# Side-chain swaps in an antibody against a Siccibacter DUF3828 protein

The surface this antibody Fv covers on its target, a DUF3828 domain-containing protein from Siccibacter, spans a helix with aromatic and polar side chains, the loop after it, and a helical stretch rich in positive charge.

Target sequence: MIRISYLLLLLPTSVMATSGNKEPQQTAVEFNHWYLSQVELNIEPNYTSREMKKYVTTATREKLQRITDQEQQSGDALYDADYFIKSQYVDDDWSEKVTVLSADRDPVCLTVKIAFGAKQAHVVADCMVFENGLWKIESVTNIK

Starting binder: VH: EVQLQESGAELMKPGASVKISCKATGYDDYPLDIEWIKQRPGHSLEWIGEILLWTGLTYYNEKVKGKVTFTADASSNTAYMQLSSLTSEDSAVYYCARKFDGIDYWGQGTTLTVSS VL: DIELTQSPATLSVTPGDSVSLSCRASQSVSRYLHWYQQKSHESPRLLIKYASNLQSGIPSRFSGSGSGTDFTLSINSVETEDFGVYFCQQSFGDITTFGGGTKLDIK

Predicted complex (target, then binder):
């Protein structure tokens, strides 16, 4: 069981180094926890869904929809791995163990590094931006 | 294991307002998307909308525009639904529920009766 | 809104019978279709998620199949505790919708 609520329930005083960025980390954790469960069940993403709109920017959802349409039309894969997970597979404990490693502001976005699994061997960086009053994922980078 | 406890049954007069609460306990470290669902006697389930407990983001079914307001208190893990300008058509059982992969945990339901 | 049509509206059976309940969507919902059971005076209970995935704690006599527009909930060897109303629900569209329900009655 992932102690996501530890980060959320204990933050009347922020235990995160970036208390002003608490909502972006929360969004990133919520999305990855949910999305990993979808991949585990082999559910094809729906980029127009309420869930995707809550967590992912309009530009990125539209980009991924266009790429998905192009892959289906051509039969050619444009990405070697899932865009958000940056892996071709999901290990057994990834959906249950989503951990924020860091949150760092750069000129483009707030970069949240997130580890999957108890061993924290797989790490992605979510570029979080503020869109229409909500923190959302603009892009994802594989770290390890 | 998540458990959802709703406030008790309500008997109301037309034109009044009511606020139904939904307290989450037994939290399993997942963020709570709280769904609100209406069921009139002998009818199917009708989705009213959703509130994200931690952010306060709300989504409403267009059919309830102007009738319903969701709020949340993240510090107490409690969601609220306020119904205004009550009519007999608002008489129903109201469920709060958690959505993750499907709607996997349901409150016990709050029975609202609106009678003149 | 995506309309879900369930059939039959009522199904009368004897314990031990095997049954299938139908849910048809007005447009494709992919595998974003879930099944619920509601017994008299109780809250709904999730049975099947994403068309065919059995929810934890649900007896293996329940199963689901389908994708796109046509979905089936099957109960192998109905038990007395299974009588009640069954609803399908889609989460593909921006607005969540439920089917009208199938009542499973004792014959």
């Amino acid at each position: 069981m992932i102690r996501i609520s530890y980060l959320l329930l204990l933050l009347p005083t922020s235990v995160m180094a970036t208390s002003g960025n608490k909502e972006p980390q929360q969004t990133a954790v919520e999305f990855n926890h949910w999305y990993l469960s979808q991949v585990e069940l082999n559910i094809e993403p729906n980029y127009t869904s309420r869930e995707m709109k809550k967590y992912v920017t309009t530009a990125t959802r539209e980009k991924l929809q266009r790429i998905t349409d192009q892959e289906q039309q051509s039969g050619d894969a444009l990405y070697d791995a899932d865009y958000f997970i940056k892996s071709q597979y999901v290990d057994d404990d990834w959906s249950e163990k989503v951990t924020v490693l860091s949150a760092d502001r750069d000129p483009v976005c707030l970069t949240v590094k997130i580890a999957f699994g108890a061993k924290q061997a797989h790490v992605v960086a979510d570029c979080m931006v503020f869109e229409n009053g909500l923190w959302k994922i603009e892009s994802v980078t594989n770290i390890k | 294991e998540v458990q959802l406890q709703e406030s008790g049954a309500e008997l109301m007069k037309p034109g009044a307002s009511v606020k139904i609460s939904c307290k989450a306990t037994g939290y399993d470290d997942y963020p709570l998307d709280i769904e609100w669902i209406k069921q009139r006697p002998g009818h199917s389930l009708e989705w009213i909308g959703e509130i994200l407990l931690w952010t306060g983001l709300t989504y409403y079914n267009e059919k309830v525009k102007g009738k319903v307001t969701f709020t949340a208190d993240a510090s107490s893990n409690t969601a609220y639904m306020q119904l205004s300008s009550l009519t007999s058509e608002d008489s129903a059982v109201y469920y709060c529920a958690r959505k993750f992969d499907g709607i996997d945990y349901w409150g016990q339901g709050t029975t609202l009766t609106v009678s003149s | 809104d995506i309309e879900l049509t369930q059939s039959p509206a009522t199904l009368s059976v004897t314990p031990g019978d095997s049954v299938s309940l139908s849910c048809r969507a007005s447009q494709s919902v992919s595998r974003y279709l879930h099944w619920y059971q509601q017994k008299s005076h109780e809250s709904p209970r999730l049975l099947i998620k994403y068309a065919s995935n059995l929810q934890s704690g649900i007896p293996s006599r329940f199963s689901g199949s389908g994708s796109g527009t046509d979905f089936t909930l099957s109960i192998n060897s109905v038990e007395t505790e299974d009588f009640g109303v069954y609803f399908c629900q889609q989460s593909f569209g921006d607005i969540t919708t439920f089917g009208g329900g199938t009542k499973l009655d004792i014959k």

All structures and outcomes here are computed predictions about the interface, not measurements. Binder residues carry VH or VL, and numbering runs sequentially along each chain. Each trial is made from, and compared with, the parent sequence, meaning the best design so far.

## Trial 1

Problem: Is swapping F to M at VH position 100 a good or bad idea for binding?

Solution: Neither, really; predicted binding holds steady. The phenylalanine in CDR-H3 rests against target H33, W34 and S37. Methionine keeps the first two contacts, which apparently suffices. The swap is not kept.

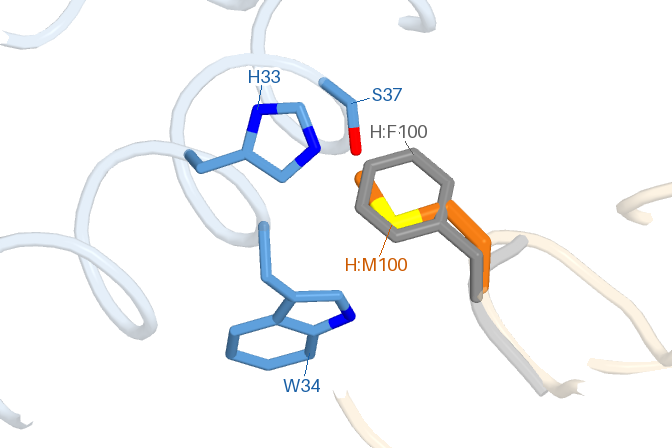
F to M at VH position 100, old side chain gray and new orange, with target H33, W34 and S37 in blue. Throughout, dashed lines are the polar contacts of just the one model drawn; a bond that most other predictions lack is treated as absent in the text.

## Trial 2

Problem: Does F to G at VL position 92 reduce the binder's hold on the target?

Solution: Yes, the modelled hold is reduced. This CDR-L3 phenylalanine lies against target N46 and hydrogen bonds to it through the backbone. Glycine loses both interactions and only grazes the loop, so phenylalanine stays.

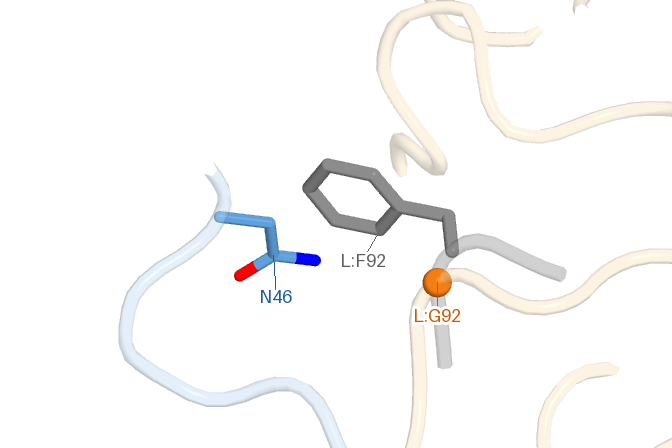
F to G at VL position 92, with target N46.

## Trial 3

Problem: Does L to I at VH position 52 impair binding?

Solution: No, predicted binding is left intact. In CDR-H2, either of these similar hydrophobic side chains leans on target K54. The parent sequence is unchanged.

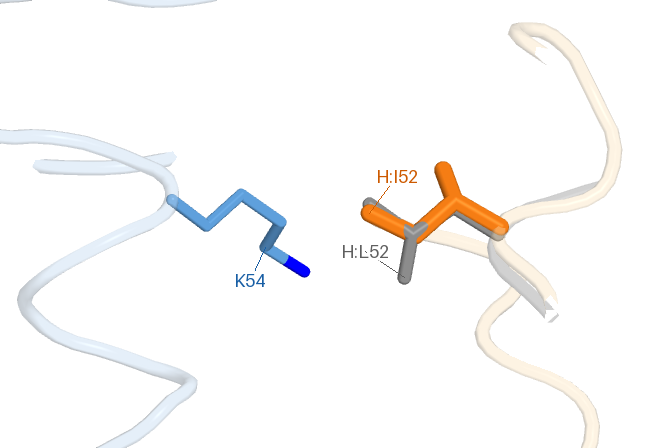
L to I at VH position 52, the old binder overlaid on the new pose, with target K54.

## Trial 4

Problem: Will the variant with D to K at VH position 101 bind worse?

Solution: Yes, far worse, by prediction. The CDR-H3 aspartate hydrogen bonds to target S37 and Q38, whereas lysine merely touches S37. A long, positive side chain probably cannot meet the same polar groups. The swap is dropped.

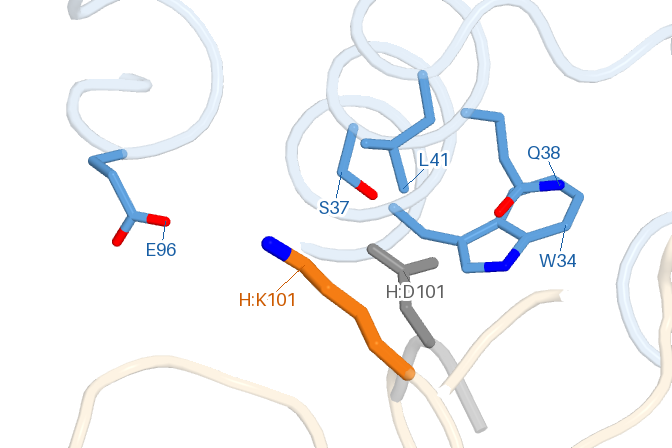
D to K at VH position 101, with target W34, S37 and Q38.

## Trial 5

Problem: What impact does T to D at VH position 55 have on binding strength?

Solution: Computed binding strength increases. The CDR-H2 threonine has no consistent partner, while aspartate forms a salt bridge with target K22 and touches L134. The added charge pair likely explains the gain, and the swap joins the parent sequence.

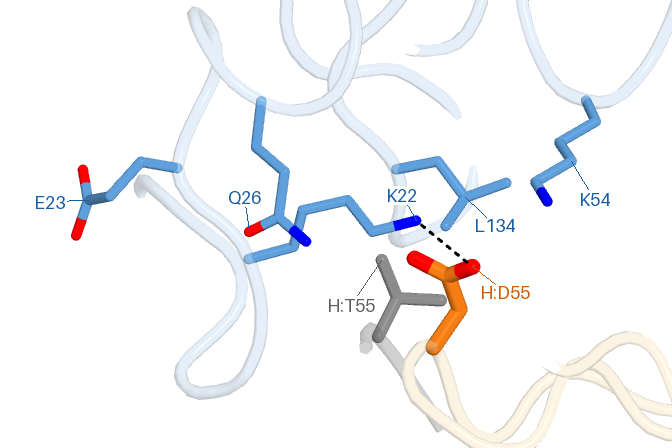
T to D at VH position 55, with target K22, L134 and nearby residues.

## Trial 6

Problem: Is F to I at VH position 100 a good or bad idea?

Solution: A bad idea; predicted binding drops. Phenylalanine sits against target W34, which isoleucine hardly reaches, and VH D101 loses its hydrogen bond to target S37. Isoleucine's branched shape may lack the reach of phenylalanine or methionine. Phenylalanine stays.

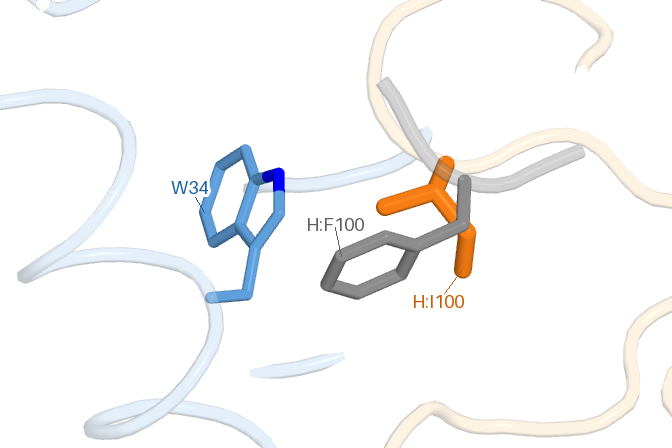
F to I at VH position 100, with target W34.

## Trial 7

Problem: Does D to E at VH position 33 loosen the hold on the target?

Solution: Yes, the hold is expected to weaken. Either acid at this CDR-H1 position pairs with target K54, so the contacts do not explain the loss. Aspartate is retained.

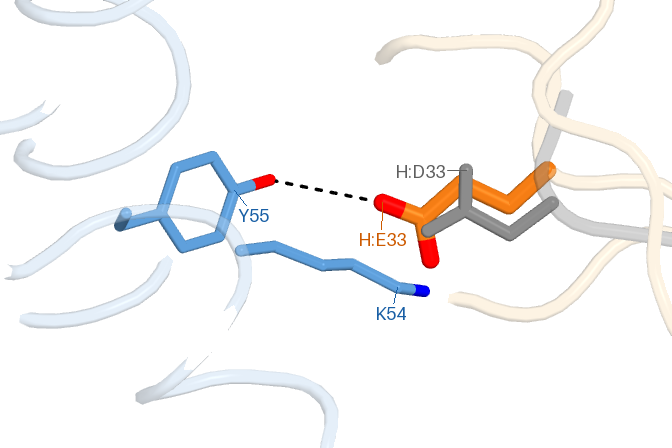
D to E at VH position 33, with target K54 and Y55.

## Trial 8

Problem: Does D to H at VH position 101 impair binding?

Solution: No, it improves predicted binding. In the parent sequence, aspartate hydrogen bonds to target W34, S37 and Q38. Histidine bonds to both the backbone and side chain of W34 and nestles against W34 and Q38, while VL Y32 gains a bond to target Q38. A compact polar ring seems useful because it both bonds and packs. The swap is carried forward.

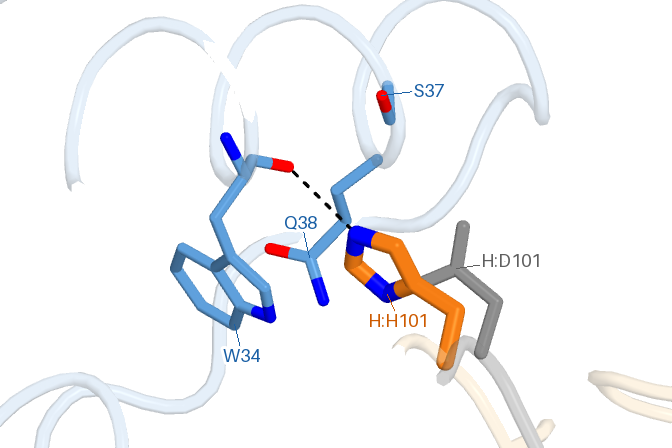
D to H at VH position 101, with target W34, S37 and Q38.

## Trial 9

Problem: Is the variant with Y to D at VL position 50 going to bind worse?

Solution: Yes, it is predicted to bind far worse. The CDR-L2 tyrosine hydrogen bonds to target Q38 and covers L41 and I43. The variant cannot be placed reliably, so its contacts are unknown, though a small charged group plausibly suits that hydrophobic patch poorly. Tyrosine stays.

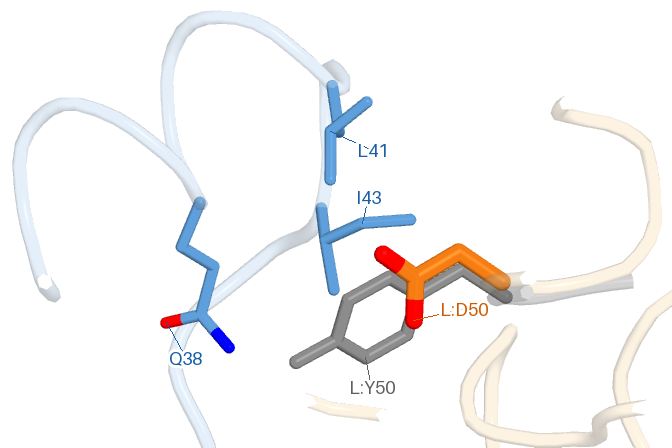
Y to D at VL position 50, the variant overlaid on the earlier pose, with target Q38, L41 and I43.

## Trial 10

Problem: How does S to N at VL position 30 affect binding strength?

Solution: Modelled binding strength is essentially unaffected. Neither residue makes lasting contact with the target from this CDR-L1 position, and serine remains.

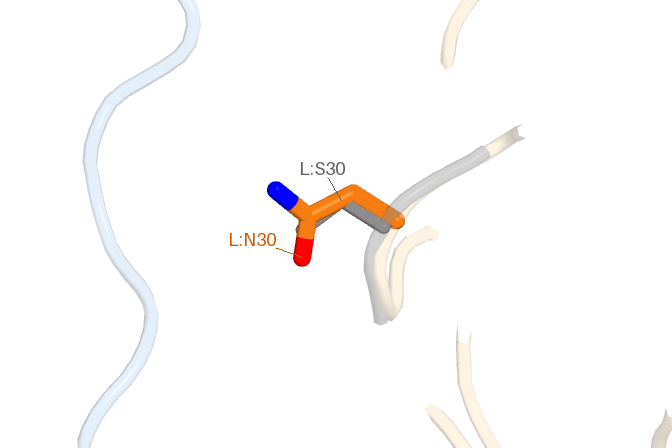
S to N at VL position 30, with no target residue near enough to draw.

## Trial 11

Problem: D to K at VH position 33: good idea or bad idea?

Solution: Bad idea; predicted binding drops sharply. Lysine trades the salt bridge with target K54 for one with E51, and VH E35 loses its bridge to target R50. Reversing the charge probably disrupts the acidic cluster facing these basic residues. The swap is discarded.

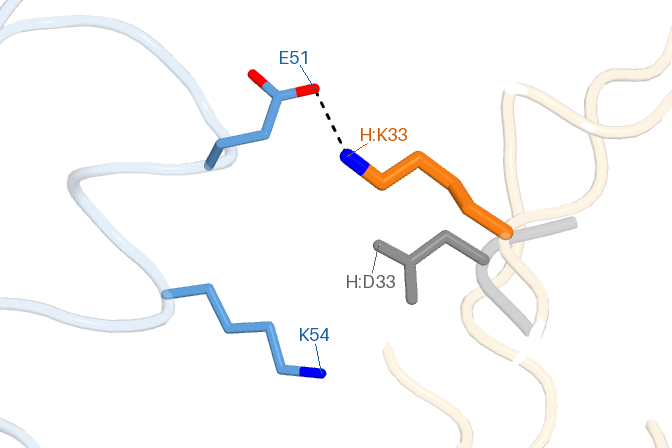
D to K at VH position 33, with target E51 and K54.

## Trial 12

Problem: Do G to T at VH position 56 and R to P at VL position 31 together reduce the binder's hold?

Solution: Yes, the computed hold is reduced. VH position 56, in CDR-H2, has no stable contact either way. In CDR-L1, proline still touches target I43 but lacks arginine's hydrogen bond to the N42 backbone. Neighbouring VL Y32 also lets go of target Q38 and I43. Neither swap can be blamed alone, and neither is kept.

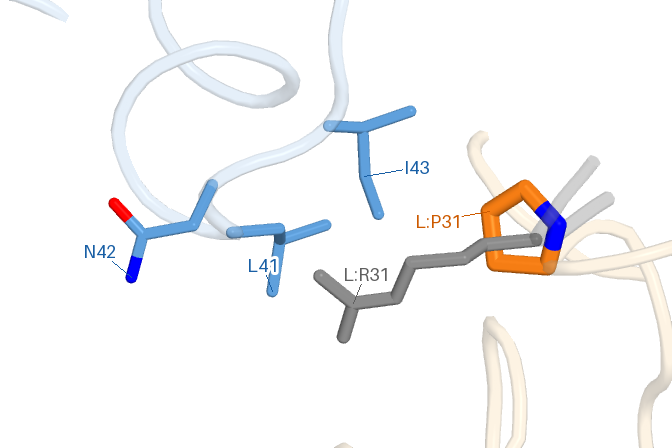
R to P at VL position 31, with target L41, N42 and I43.

## Trial 13

Problem: Does Y to S at VL position 50 impair binding?

Solution: Yes, predicted binding is severely impaired. Serine still touches target L41 and I43, but the hydrogen bond to Q38 disappears. Together with the aspartate result, this suggests that tyrosine's size and reach matter. It stays.

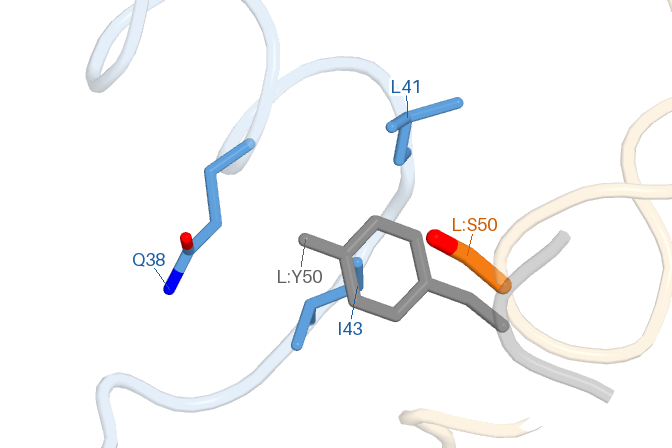
Y to S at VL position 50, with target Q38, L41 and I43.

## Trial 14

Problem: Will the variant with P to A at VH position 31 and L to D at VH position 52 bind worse?

Solution: No, it is expected to bind better. Alanine in CDR-H1 touches target E30, as proline does. Where leucine only leans on target K54, aspartate forms salt bridges with K22 and K54, despite lying near the negative E30. These bridges may drive the gain, but neither swap is tested alone. Both enter the parent sequence.

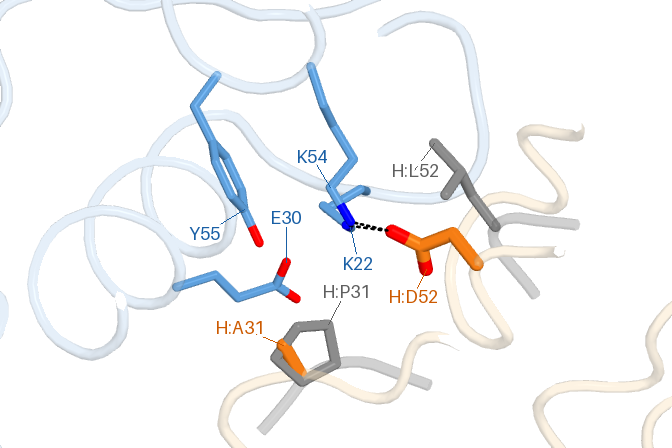
P to A at VH position 31 and L to D at VH position 52, with target K22, E30, K54 and Y55.

## Trial 15

Problem: What does Y to W at VH position 30 do to binding strength?

Solution: Predicted strength is about the same. The CDR-H1 tyrosine contacts target V29 and H33 and hydrogen bonds to the E96 backbone. Tryptophan contacts target E30 and H33 and bonds to H33 instead, apparently an even trade. Tyrosine remains.

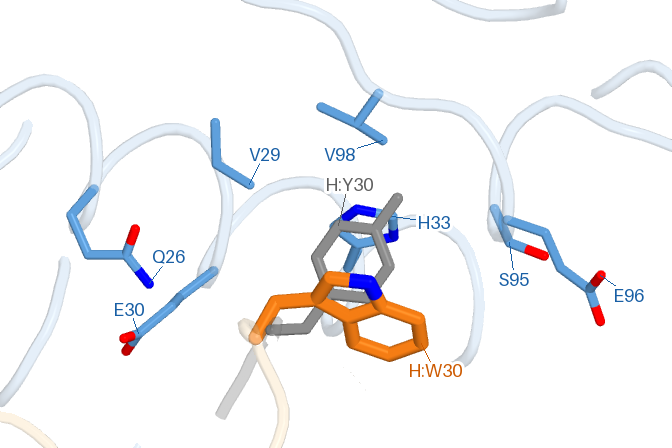
Y to W at VH position 30, with target V29, E30, H33 and E96.

## Trial 16

Problem: Is W to E at VH position 54 a good or bad idea?

Solution: Neither; modelled binding holds steady. The CDR-H2 tryptophan only skims the target, and glutamate settles against target K22 and Q26 without forming a salt bridge. The parent sequence stands.

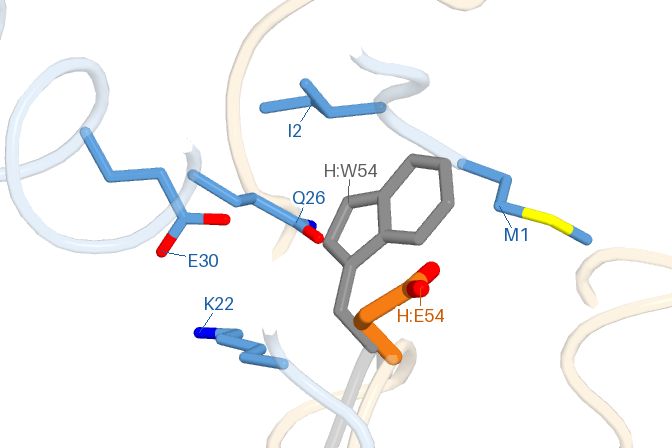
W to E at VH position 54, with target K22, Q26 and E30.

## Trial 17

Problem: Does H to W at VH position 101 weaken the hold on the target?

Solution: Yes, the predicted hold is greatly reduced. Tryptophan keeps histidine's packing against target W34, Q38 and L41 and its bond to the W34 backbone, but loses the bond to that side chain. VL R31, Y32 and K49 also lose contacts, suggesting that the larger ring crowds the site. Histidine stays.

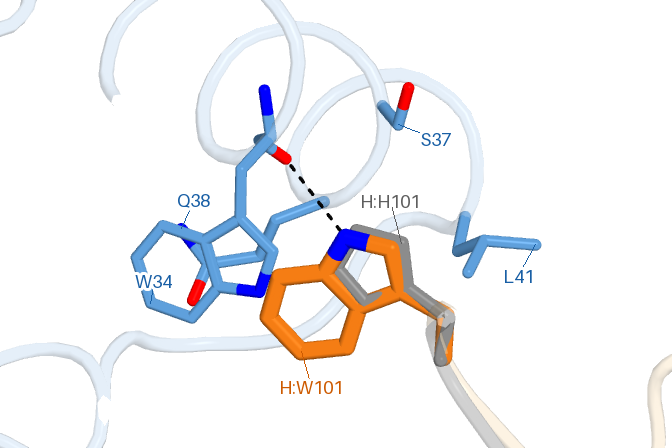
H to W at VH position 101, with target W34, S37, Q38 and L41.

## What does this target want from a binder?

The best design comes from trial 14 and is predicted, with a confidently modelled interface, to bind far better than the start. Its swaps all lie in VH: P to A at position 31, L to D at 52, T to D at 55 and D to H at 101.

Final binder: VH: EVQLQESGAELMKPGASVKISCKATGYDDYALDIEWIKQRPGHSLEWIGEIDLWDGLTYYNEKVKGKVTFTADASSNTAYMQLSSLTSEDSAVYYCARKFHGIDYWGQGTTLTVSS VL: DIELTQSPATLSVTPGDSVSLSCRASQSVSRYLHWYQQKSHESPRLLIKYASNLQSGIPSRFSGSGSGTDFTLSINSVETEDFGVYFCQQSFGDITTFGGGTKLDIK

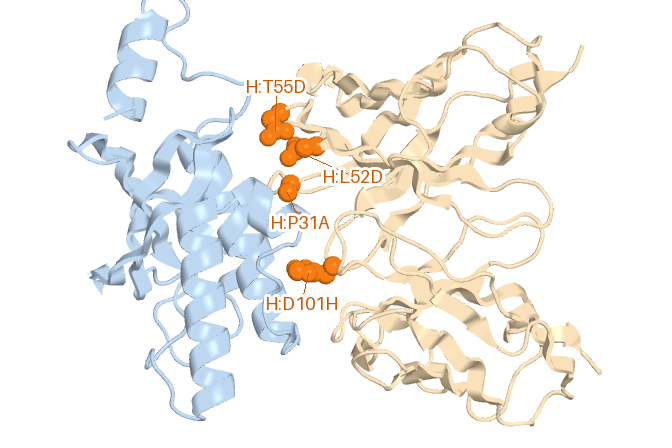
The final complex, target pale blue and binder pale orange, with side chains that differ from the start as orange spheres.

The predictions favor acids facing target K22, R50 and K54, supplied by VH D33, E35, E50, D52 and D55. Around target W34, they favor a hydrophobic side chain with reach at VH 100, phenylalanine or methionine, and histidine's compact polar ring at VH 101. Along target Q38 to N46, they favor the aromatic VL Y50 and F92, with VL R31 and Y32 bonding to the loop's backbone.

VH 30, VH 54 and VL 30 tolerate the swaps tried. The predictions argue against lengthening or reversing the charge of VH D33, isoleucine at VH 100, lysine or tryptophan at VH 101, and small residues at VL 50 or VL 92.